Engineer: The target is a helix-turn-helix transcriptional regulator from Streptomyces: MTTPAAPPADGLDRVAPRLRDMRRSRGLTLEAAAQRAGLSPAHLSRLETGHRQPSLPMLLALARIYGTTVGEVLGELPPEEQPVIRGGRTAPMNADGWTYHQVGASGRAMQALRVVVPYGAQGDLVRVHPGEEWLYVLSGRLRLALGDTVHEMGPGDSAHFDSLTPHRIAAAGPEGAELLFMHTLLQSPDLHPHV

The starting design is a nanobody, numbered sequentially rather than by an antibody scheme: EVQLVESGGGLVQAGGSLRLSCAASGFTVSSNAMTWYRQAPGKEREWVAAILASGTTDYADSVKGRFTISRDNSKNTVYLQMNSLKPEDTAVYYCNVFLRNRGGKFEDYWGQGTQVTVSS

Computed backbone of the complex, before any changes:
């Protein structure tokens, strides 16, 4: 029996099975992967079956655990050796109301995304391996909760902080917010041991 | 100086259409999030639609599917196409941008507004 070919889907339709395939190809049980990601096995199962949409923090956490990039999880083309990435080539991915564009090359120490945060969407608290986060507001209004302090940010403002500091971002105005988001890949020996 | 000038308002029958314009000077429309708000008599100003620097748009639920925000970068102008107008859309419509002033603080800049009246 053959399953009919599904029409090409934008973003989210392909993320769930890709997450499952990545986990299974690394030999991880649902329980083991969920533990490392700080999720319940039920929660990860819902992500892998498409019954729950991953947030950006979840995508970052899973990418680190599976030794890959958010771009690859989202189905972006493999990394190029070319230093210039043309903005018109990248299809946006949508998750949990947020829109993501891969804007940095995969496989580099520094990963970069362009992110659109709609008003009313809330990100989960991010807990990742040690590393650094950097963000820069392109347009709109952003609220950054960093530890116990809330910062209101507008175009041209940036924030640079330790990945282990609890943080959450949201649009501060009804127009939403657009930002560049960068993070370092792995200082952890768990997934990408290096010299 | 930052200026926003709205135009295109008027009286229209329910079910009709209007196109509002917001001509901007003192900053570049395509580099900023541009927003339409409206205020009916005796009510608080409410958000209607936004277009981000990237071109991404969003709308209040009450206007989604009927209103379209757009821009013409060569004219430094933002538009609001309003279709299937209802009496509830009667309001003064304002264009808005959020920019850093000379003192380094962010400010909202508003136009003077344009009246839209939808009769039943």
């Amino acid at each position: 029996m053959t399953t009919p070919a599904a029409p090409p889907a934008d973003g989210l339709d392909r993320v769930a099975p890709r997450l499952r395939d990545m986990r299974r190809s690394r030999g991880l049980t649902l329980e083991a992967a969920a533990q490392r990601a700080g999720l319940s096995p039920a929660h990860l199962s819902r992500l892998e079956t498409g019954h729950r949409q991953p947030s950006l923090p979840m995508l970052l956490a899973l990418a680190r655990i599976y030794g890959t990039t958010v771009g690859e999880v989202l189905g972006e083309l493999p990394p190029e050796e070319q230093p210039v990435i043309r903005g018109g080539r990248t299809a946006p991915m949508n998750a949990d109301g947020w829109t993501y564009h891969q804007v940095g090359a995969s496989g580099r120490a520094m990963q970069a995304l362009r992110v659109v945060v709609p008003y009313g969407a809330q990100g989960d608290l991010v807990r990742v391996h040690p590393g650094e986060e950097w963000l820069y507001v392109l347009s709109g209004r952003l609220r950054l909760a960093l530890g116990d302090t809330v910062h209101e940010m507008g175009p041209g403002d940036s924030a640079h902080f330790d990945s282990l500091t609890p943080h959450r971002i949201a649009a501060a105005g009804p127009e939403g917010a657009e930002l560049l988001f960068m993070h370092t890949l792995l200082q952890s020996p768990d997934l990408h041991p290096h010299v | 100086e930052v200026q926003l000038v709205e135009s295109g308002g008027g009286l229209v029958q329910a079910g009709g259409s209007l196109r509002l314009s917001c001509a901007a000077s003192g900053f570049t429309v395509s580099s900023n999030a541009m927003t339409w708000y409206r205020q009916a008599p005796g009510k608080e100003r409410e958000w209607v639609a936004a277009i981000l620097a990237s071109g991404t748009t969003d709308y209040a639920d009450s206007v989604k599917g009927r209103f379209t925000i757009s821009r013409d970068n060569s004219k430094n102008t933002v538009y609001l196409q309003m279709n299937s107008l209802k009496p509830e859309d009667t309001a003064v419509y304002y264009c808005n941008v959020f920019l850093r002033n000379r003192g380094g603080k962010f400010e909202d800049y508003w136009g003077q507004g344009t009246q839209v009246t939808v009769s039943s």

How does it sit?

Analyst: Every structure and outcome here is a computer prediction, not a measurement. The binder's CDR3 forms salt bridges from Arg100 to target Asp157 and from Asp108 to target Arg141. Its Phe98 rests against Arg141, and Phe106 covers the target's Gly154, Pro155 and Asp157. Binder Ala33 and Ala50 lie against target Glu175, framework Trp47 meets target Pro174, and binder Ser54 hydrogen-bonds to target Glu178.

Engineer: True or false: Phe98→Tyr in CDR3 weakens binding.

Analyst: True, predicted binding weakens. Phenylalanine lies against target Arg141, and tyrosine adds only a hydroxyl, but the variant has no reliable pose to explain the loss. The starting design remains the running best.

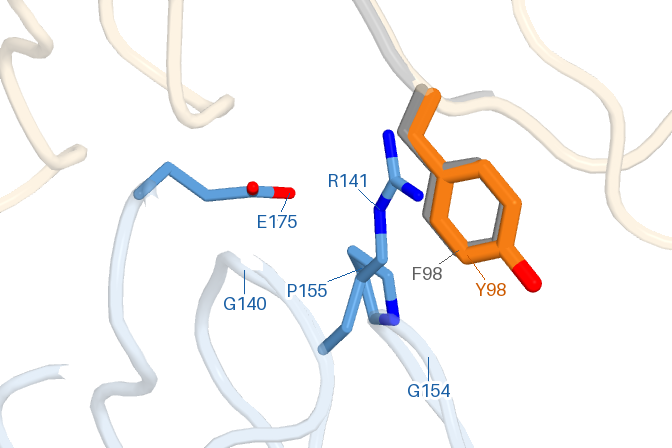
Phe98→Tyr near target Arg141 and Glu175, with the old side chain gray, the new one orange and target residues blue. These views use one predicted model apiece and draw its polar contacts as dashes; some don't hold up in repeat predictions, and the text doesn't count them.

Engineer: Is binding preserved, improved or reduced by Ser54→Ala in CDR2?

Analyst: Reduced, in the prediction. Serine bonds to target Glu178 through both backbone and side chain. Alanine lacks the hydroxyl and keeps a carbon that may be awkward here, though its placement is too uncertain to tell. The change is dropped.

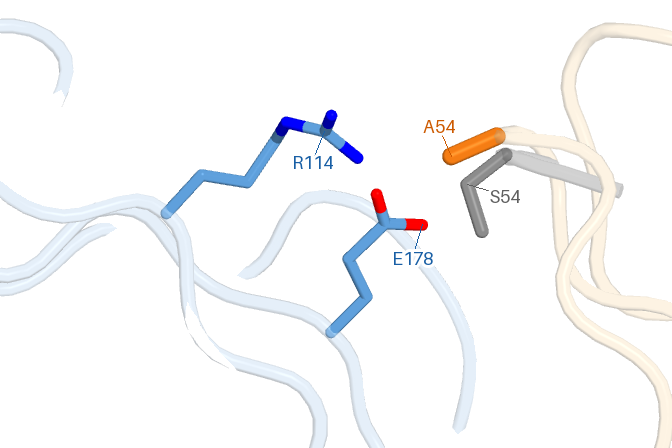
Ser54→Ala beside target Arg114 and Glu178.

Engineer: Does Asp108→Glu in CDR3 help or hurt?

Analyst: It is predicted to hurt, and no dependable pose emerges. Glutamate keeps the charge but is a carbon longer, so the salt bridge to target Arg141 may depend on aspartate's shorter reach. Asp108 stays.

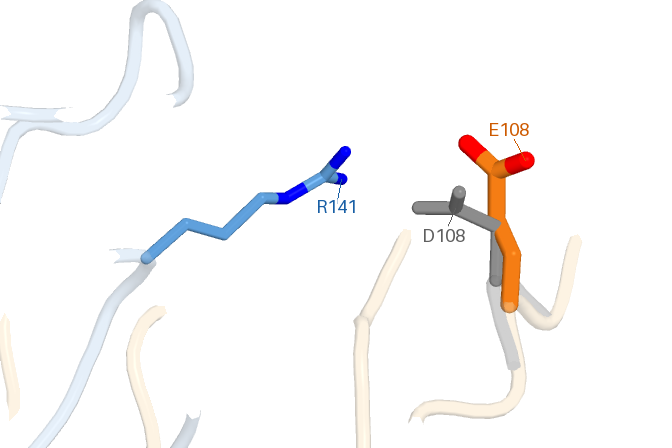
Asp108→Glu overlaid on the earlier pose, with target Arg141.

Engineer: True or false: Thr35→Asn in CDR1 makes a weaker binder.

Analyst: False, it makes a stronger one in the model. Threonine only grazes target Glu175, while asparagine grazes Arg141 too. A neutral amide may suit a spot between opposite charges, although such light contacts explain little. This becomes the running best.

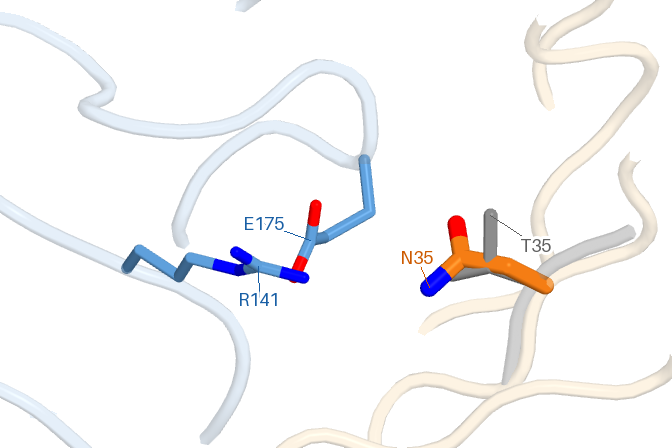
Thr35→Asn near target Arg141 and Glu175.

Engineer: Do Asn35→Arg and Arg100→Ile together preserve, improve or reduce binding?

Analyst: They sharply reduce predicted binding, leaving no trustworthy pose. Isoleucine cannot form Arg100's salt bridge to target Asp157, and arginine at 35 brings bulk and positive charge near target Arg141. Either could be responsible, and neither is kept.

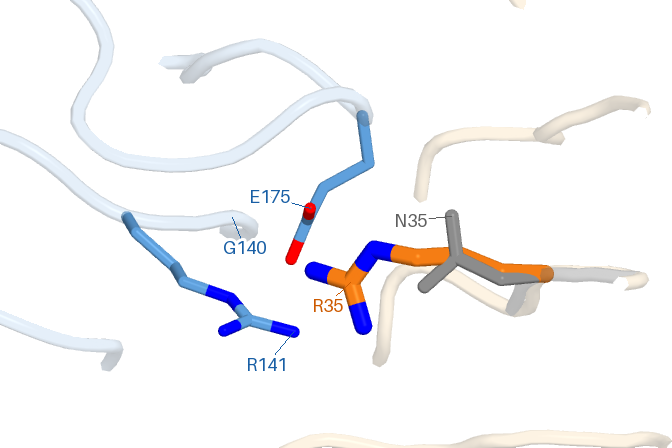
Asn35→Arg overlaid on the earlier pose, with target Gly140, Arg141 and Glu175.

Engineer: Does Phe106→Leu in CDR3 help or hurt?

Analyst: Neither, by the prediction. The ring spans target Gly154, Pro155 and Asp157, whereas leucine reaches only Gly154. Binder Phe98 picks up Pro155, perhaps compensating, while binder Ala53 loses its backbone hydrogen bond to target Ser139. The running best keeps Phe106.

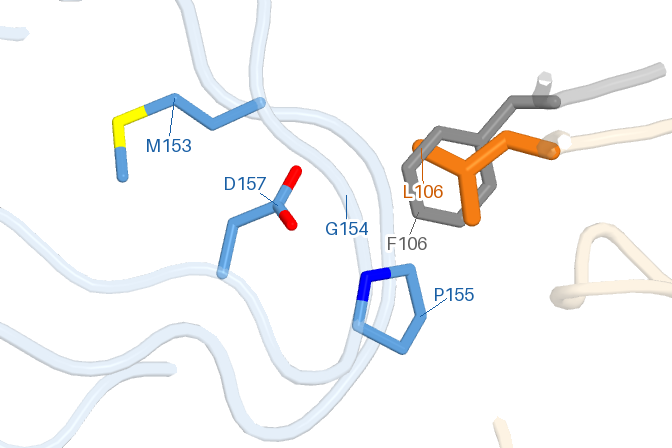
Phe106→Leu beside target Gly154, Pro155 and Asp157.

Engineer: True or false: Ala33→Gly with Phe98→Pro weakens binding.

Analyst: True, predicted binding falls steeply, and the binder cannot be placed with confidence. Glycine removes the methyl that meets target Glu175. Proline removes the aromatic ring from target Arg141 and constrains the backbone. Their effects can't be separated, and both are discarded.

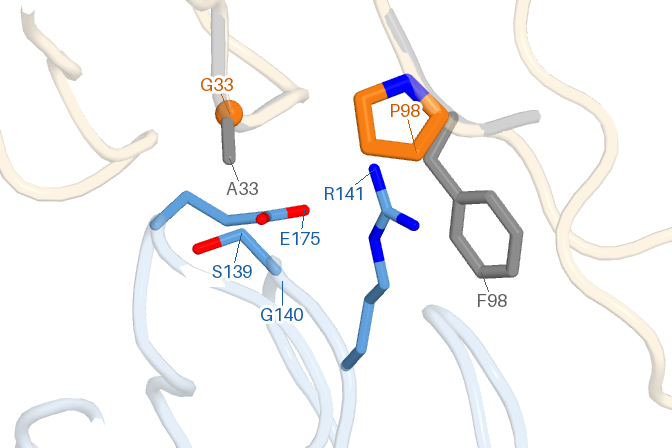
Phe98→Pro and Ala33→Gly overlaid on the earlier pose, with target Ser139, Arg141 and Glu175.

Engineer: With Ser54→Gly and Phe98→Tyr, is binding preserved, improved or reduced?

Analyst: Improved, as modelled. Gly54 retains the backbone hydrogen bond to target Glu178, so serine's hydroxyl is dispensable here. Tyr98 lies against target Arg141 as phenylalanine does. Glycine may let the loop settle more easily, but neither change can claim the credit. Tyrosine alone hurts the starting design, so context seems to matter. Both join Asn35 in the running best.

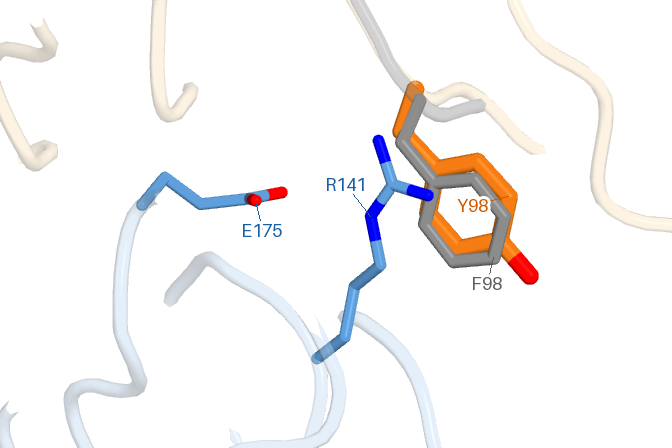
Phe98→Tyr near target Arg141 and Glu175.

Engineer: Do Leu52→Val in CDR2 and Tyr98→Phe help or hurt?

Analyst: They hurt badly in the prediction, with no settled pose. Leu52 nestles against target Val116 and Glu175, and the shorter, branched valine may fit there poorly. Tyr98 also loses its hydroxyl near target Arg141, so the cause is ambiguous. Neither change carries forward.

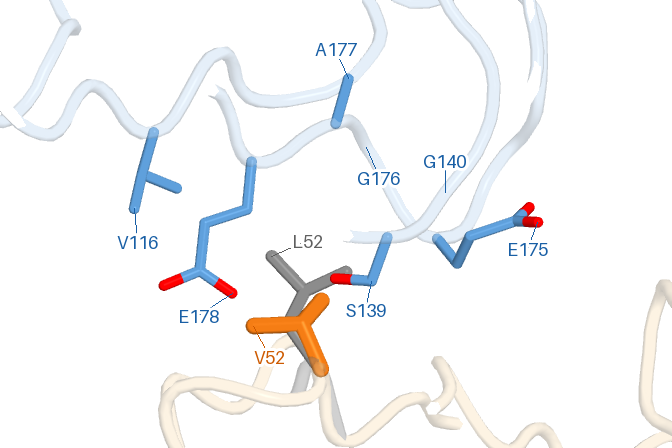
Leu52→Val overlaid on the earlier pose, with target Val116, Glu175 and Glu178.

Engineer: True or false: Phe106→Leu weakens the present running best.

Analyst: True, the computed binding is much weaker. The ring's cover of target Gly154 and Pro155 goes, and no credible pose results. The same change is tolerated alongside Ser54 and Phe98, so perhaps this version cannot compensate in the same way. Phe106 stays.

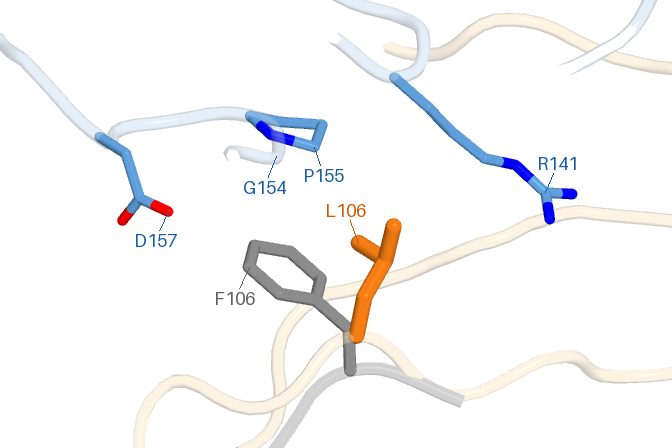
Phe106→Leu overlaid on the earlier pose, with target Gly154, Pro155 and Asp157.

Engineer: Is binding preserved, improved or reduced after Asn32→Asp in CDR1 and Ala53→Val in CDR2?

Analyst: Greatly reduced, the model says, and the pose is unresolved. Asn32 brushes target Ser139, and Ala53's backbone hydrogen-bonds to it. Valine might crowd that bond, or aspartate's charge might be unwelcome. Both are set aside.

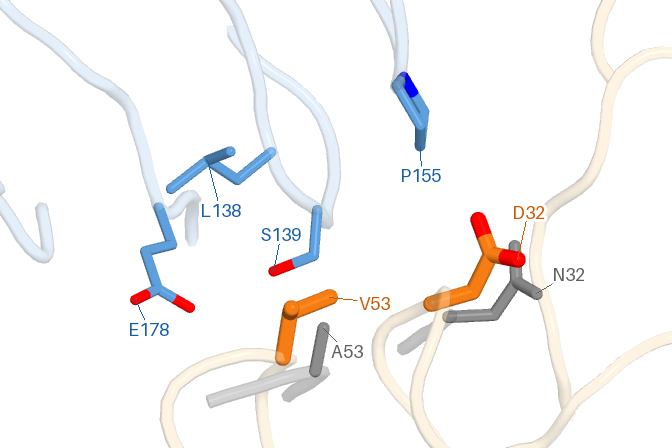
Ala53→Val and Asn32→Asp near target Leu138, Ser139 and Glu178.

Engineer: Does Asp58→Ser in CDR2 help or hurt?

Analyst: It is predicted to help. Aspartate makes no lasting contact, while serine lightly touches target Pro174 and Glu175. Removing a negative charge near that glutamate plausibly eases repulsion. Ser58 enters the running best.

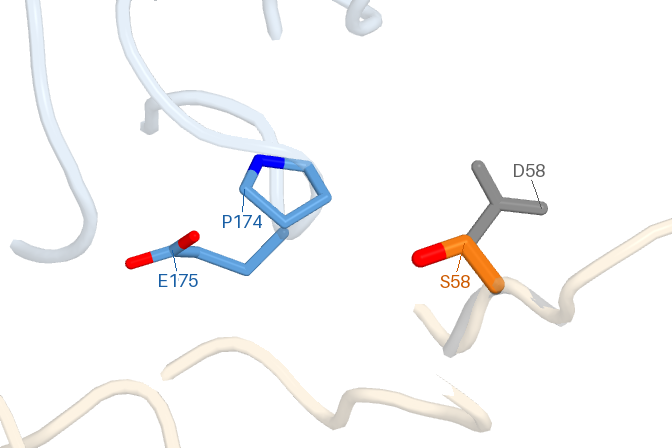
Asp58→Ser beside target Pro174 and Glu175.

Engineer: True or false: Arg102→Ser in CDR3 weakens binding.

Analyst: False, predicted binding barely shifts. Neither residue keeps in contact with the target, which probably explains why losing the charge matters so little. The running best retains Arg102.

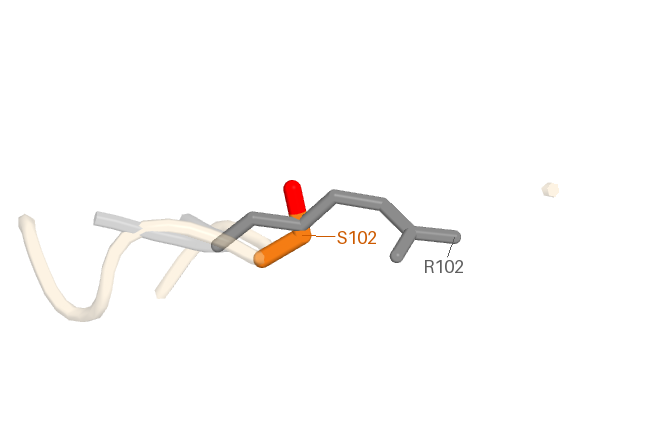
Arg102→Ser, with no target residue near enough to draw.

Engineer: Do Asn35→Thr and Gly54→Ser preserve, improve or reduce binding?

Analyst: They reduce it greatly in the prediction. Thr35 skims target Glu175 as asparagine does, and Ser54 regains its side-chain hydrogen bond to target Glu178, but binder Leu52 loses its contact with Glu175. An extra hydrogen bond is no guarantee of a better fit. As in the first trial, Tyr98 fares poorly alongside Thr35 and Ser54, so Asn35 and Gly54 stay.

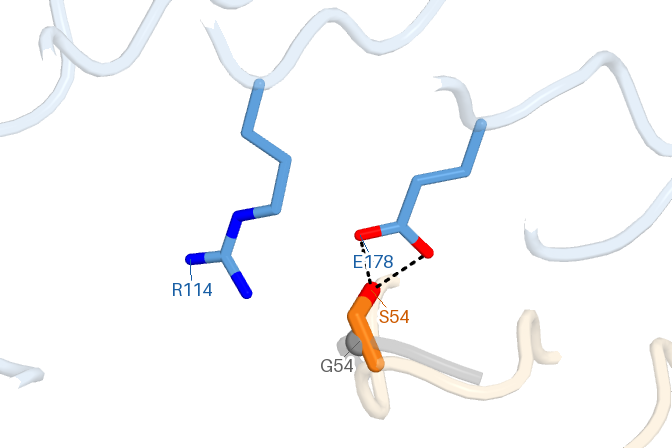
Gly54→Ser beside target Arg114 and Glu178.

Engineer: Does Leu52→Ile help or hurt?

Analyst: It hurts predicted binding severely. Leucine rests on target Glu175, whereas isoleucine meets Val116 and Glu178 instead. The two are the same size, so shape is the likely cause. Isoleucine branches next to the backbone, as does the valine in the earlier paired trial. Leu52 is retained.

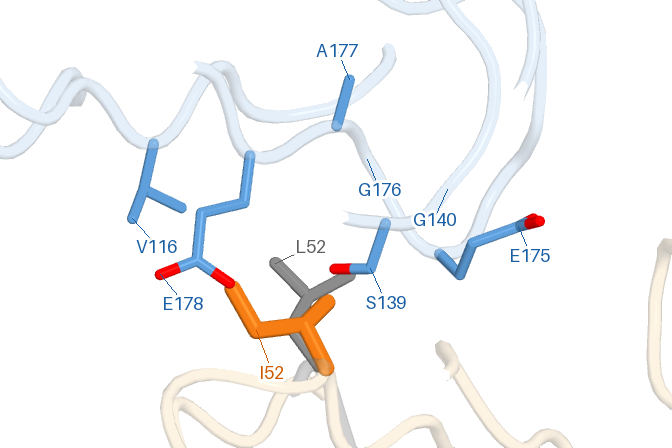
Leu52→Ile among target Val116, Glu175 and Glu178.

Engineer: True or false: Asn35→Asp makes a weaker binder.

Analyst: True, it is expected to bind more weakly. Asparagine's light touch on target Glu175 gives way to a negative charge close to that glutamate. With the shape nearly unchanged, repulsion is the natural inference. Asn35 stays.

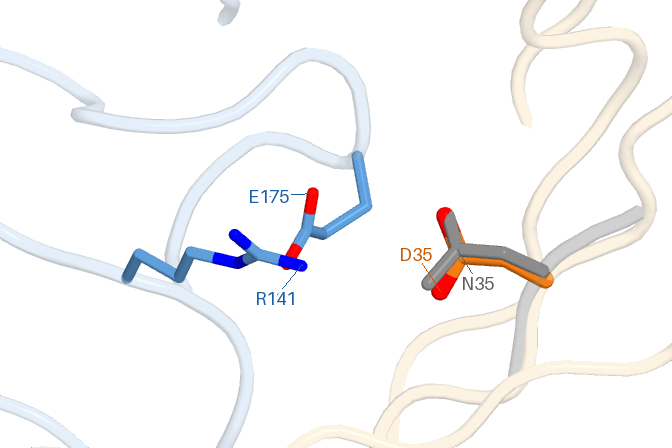
Asn35→Asp near target Arg141 and Glu175.

Engineer: Is binding preserved, improved or reduced by Asn32→Ser?

Analyst: Preserved, as computed. Both small polar residues just brush target Ser139. Binder Ala33 gains a contact with Ser139, to no clear benefit, and the running best is unchanged.

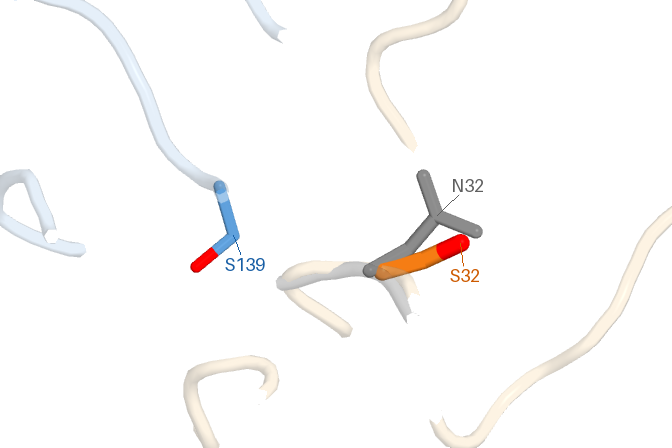
Asn32→Ser beside target Ser139.

Engineer: Which design comes out best overall?

Analyst: The one carrying Thr35→Asn, Ser54→Gly, Asp58→Ser and Phe98→Tyr: EVQLVESGGGLVQAGGSLRLSCAASGFTVSSNAMNWYRQAPGKEREWVAAILAGGTTSYADSVKGRFTISRDNSKNTVYLQMNSLKPEDTAVYYCNVYLRNRGGKFEDYWGQGTQVTVSS

Its predicted binding is far better than the starting design's, though the modelled interface is only moderately certain.

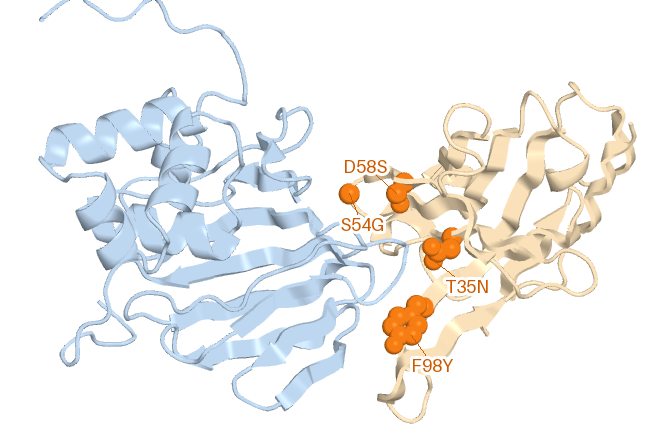
The final complex, with the target pale blue, the binder pale orange and the side chains that differ from the start as orange spheres.

Engineer: What does this target want from a binder?

Analyst: The predictions favor a close fit against its strands and loops. In CDR3, that means Asp108 and an aromatic ring at 98 for target Arg141, Arg100 for target Asp157, and Phe106 over target Gly154 and Pro155. Tyrosine at 98 does well in the company of Asn35 and Gly54.

Around target Pro174 and Glu175, they favor nonpolar contact from the binder's Trp47, Ala33, Ala50 and Leu52, with neutral polar residues at 35 and 58. The small Ala53 and Gly54 offer backbone hydrogen bonds to target Ser139 and Glu178. Support for Ala33, Ala53 and Arg100 comes only from contacts and paired changes, and Trp47 and Ala50 are never varied. Positions 32 and 102 tolerate serine.

The predictions argue against negative charge near target Glu175, branching next to the backbone at 52, a longer acid at 108, and giving up the ring at 106, even though one earlier design tolerates it.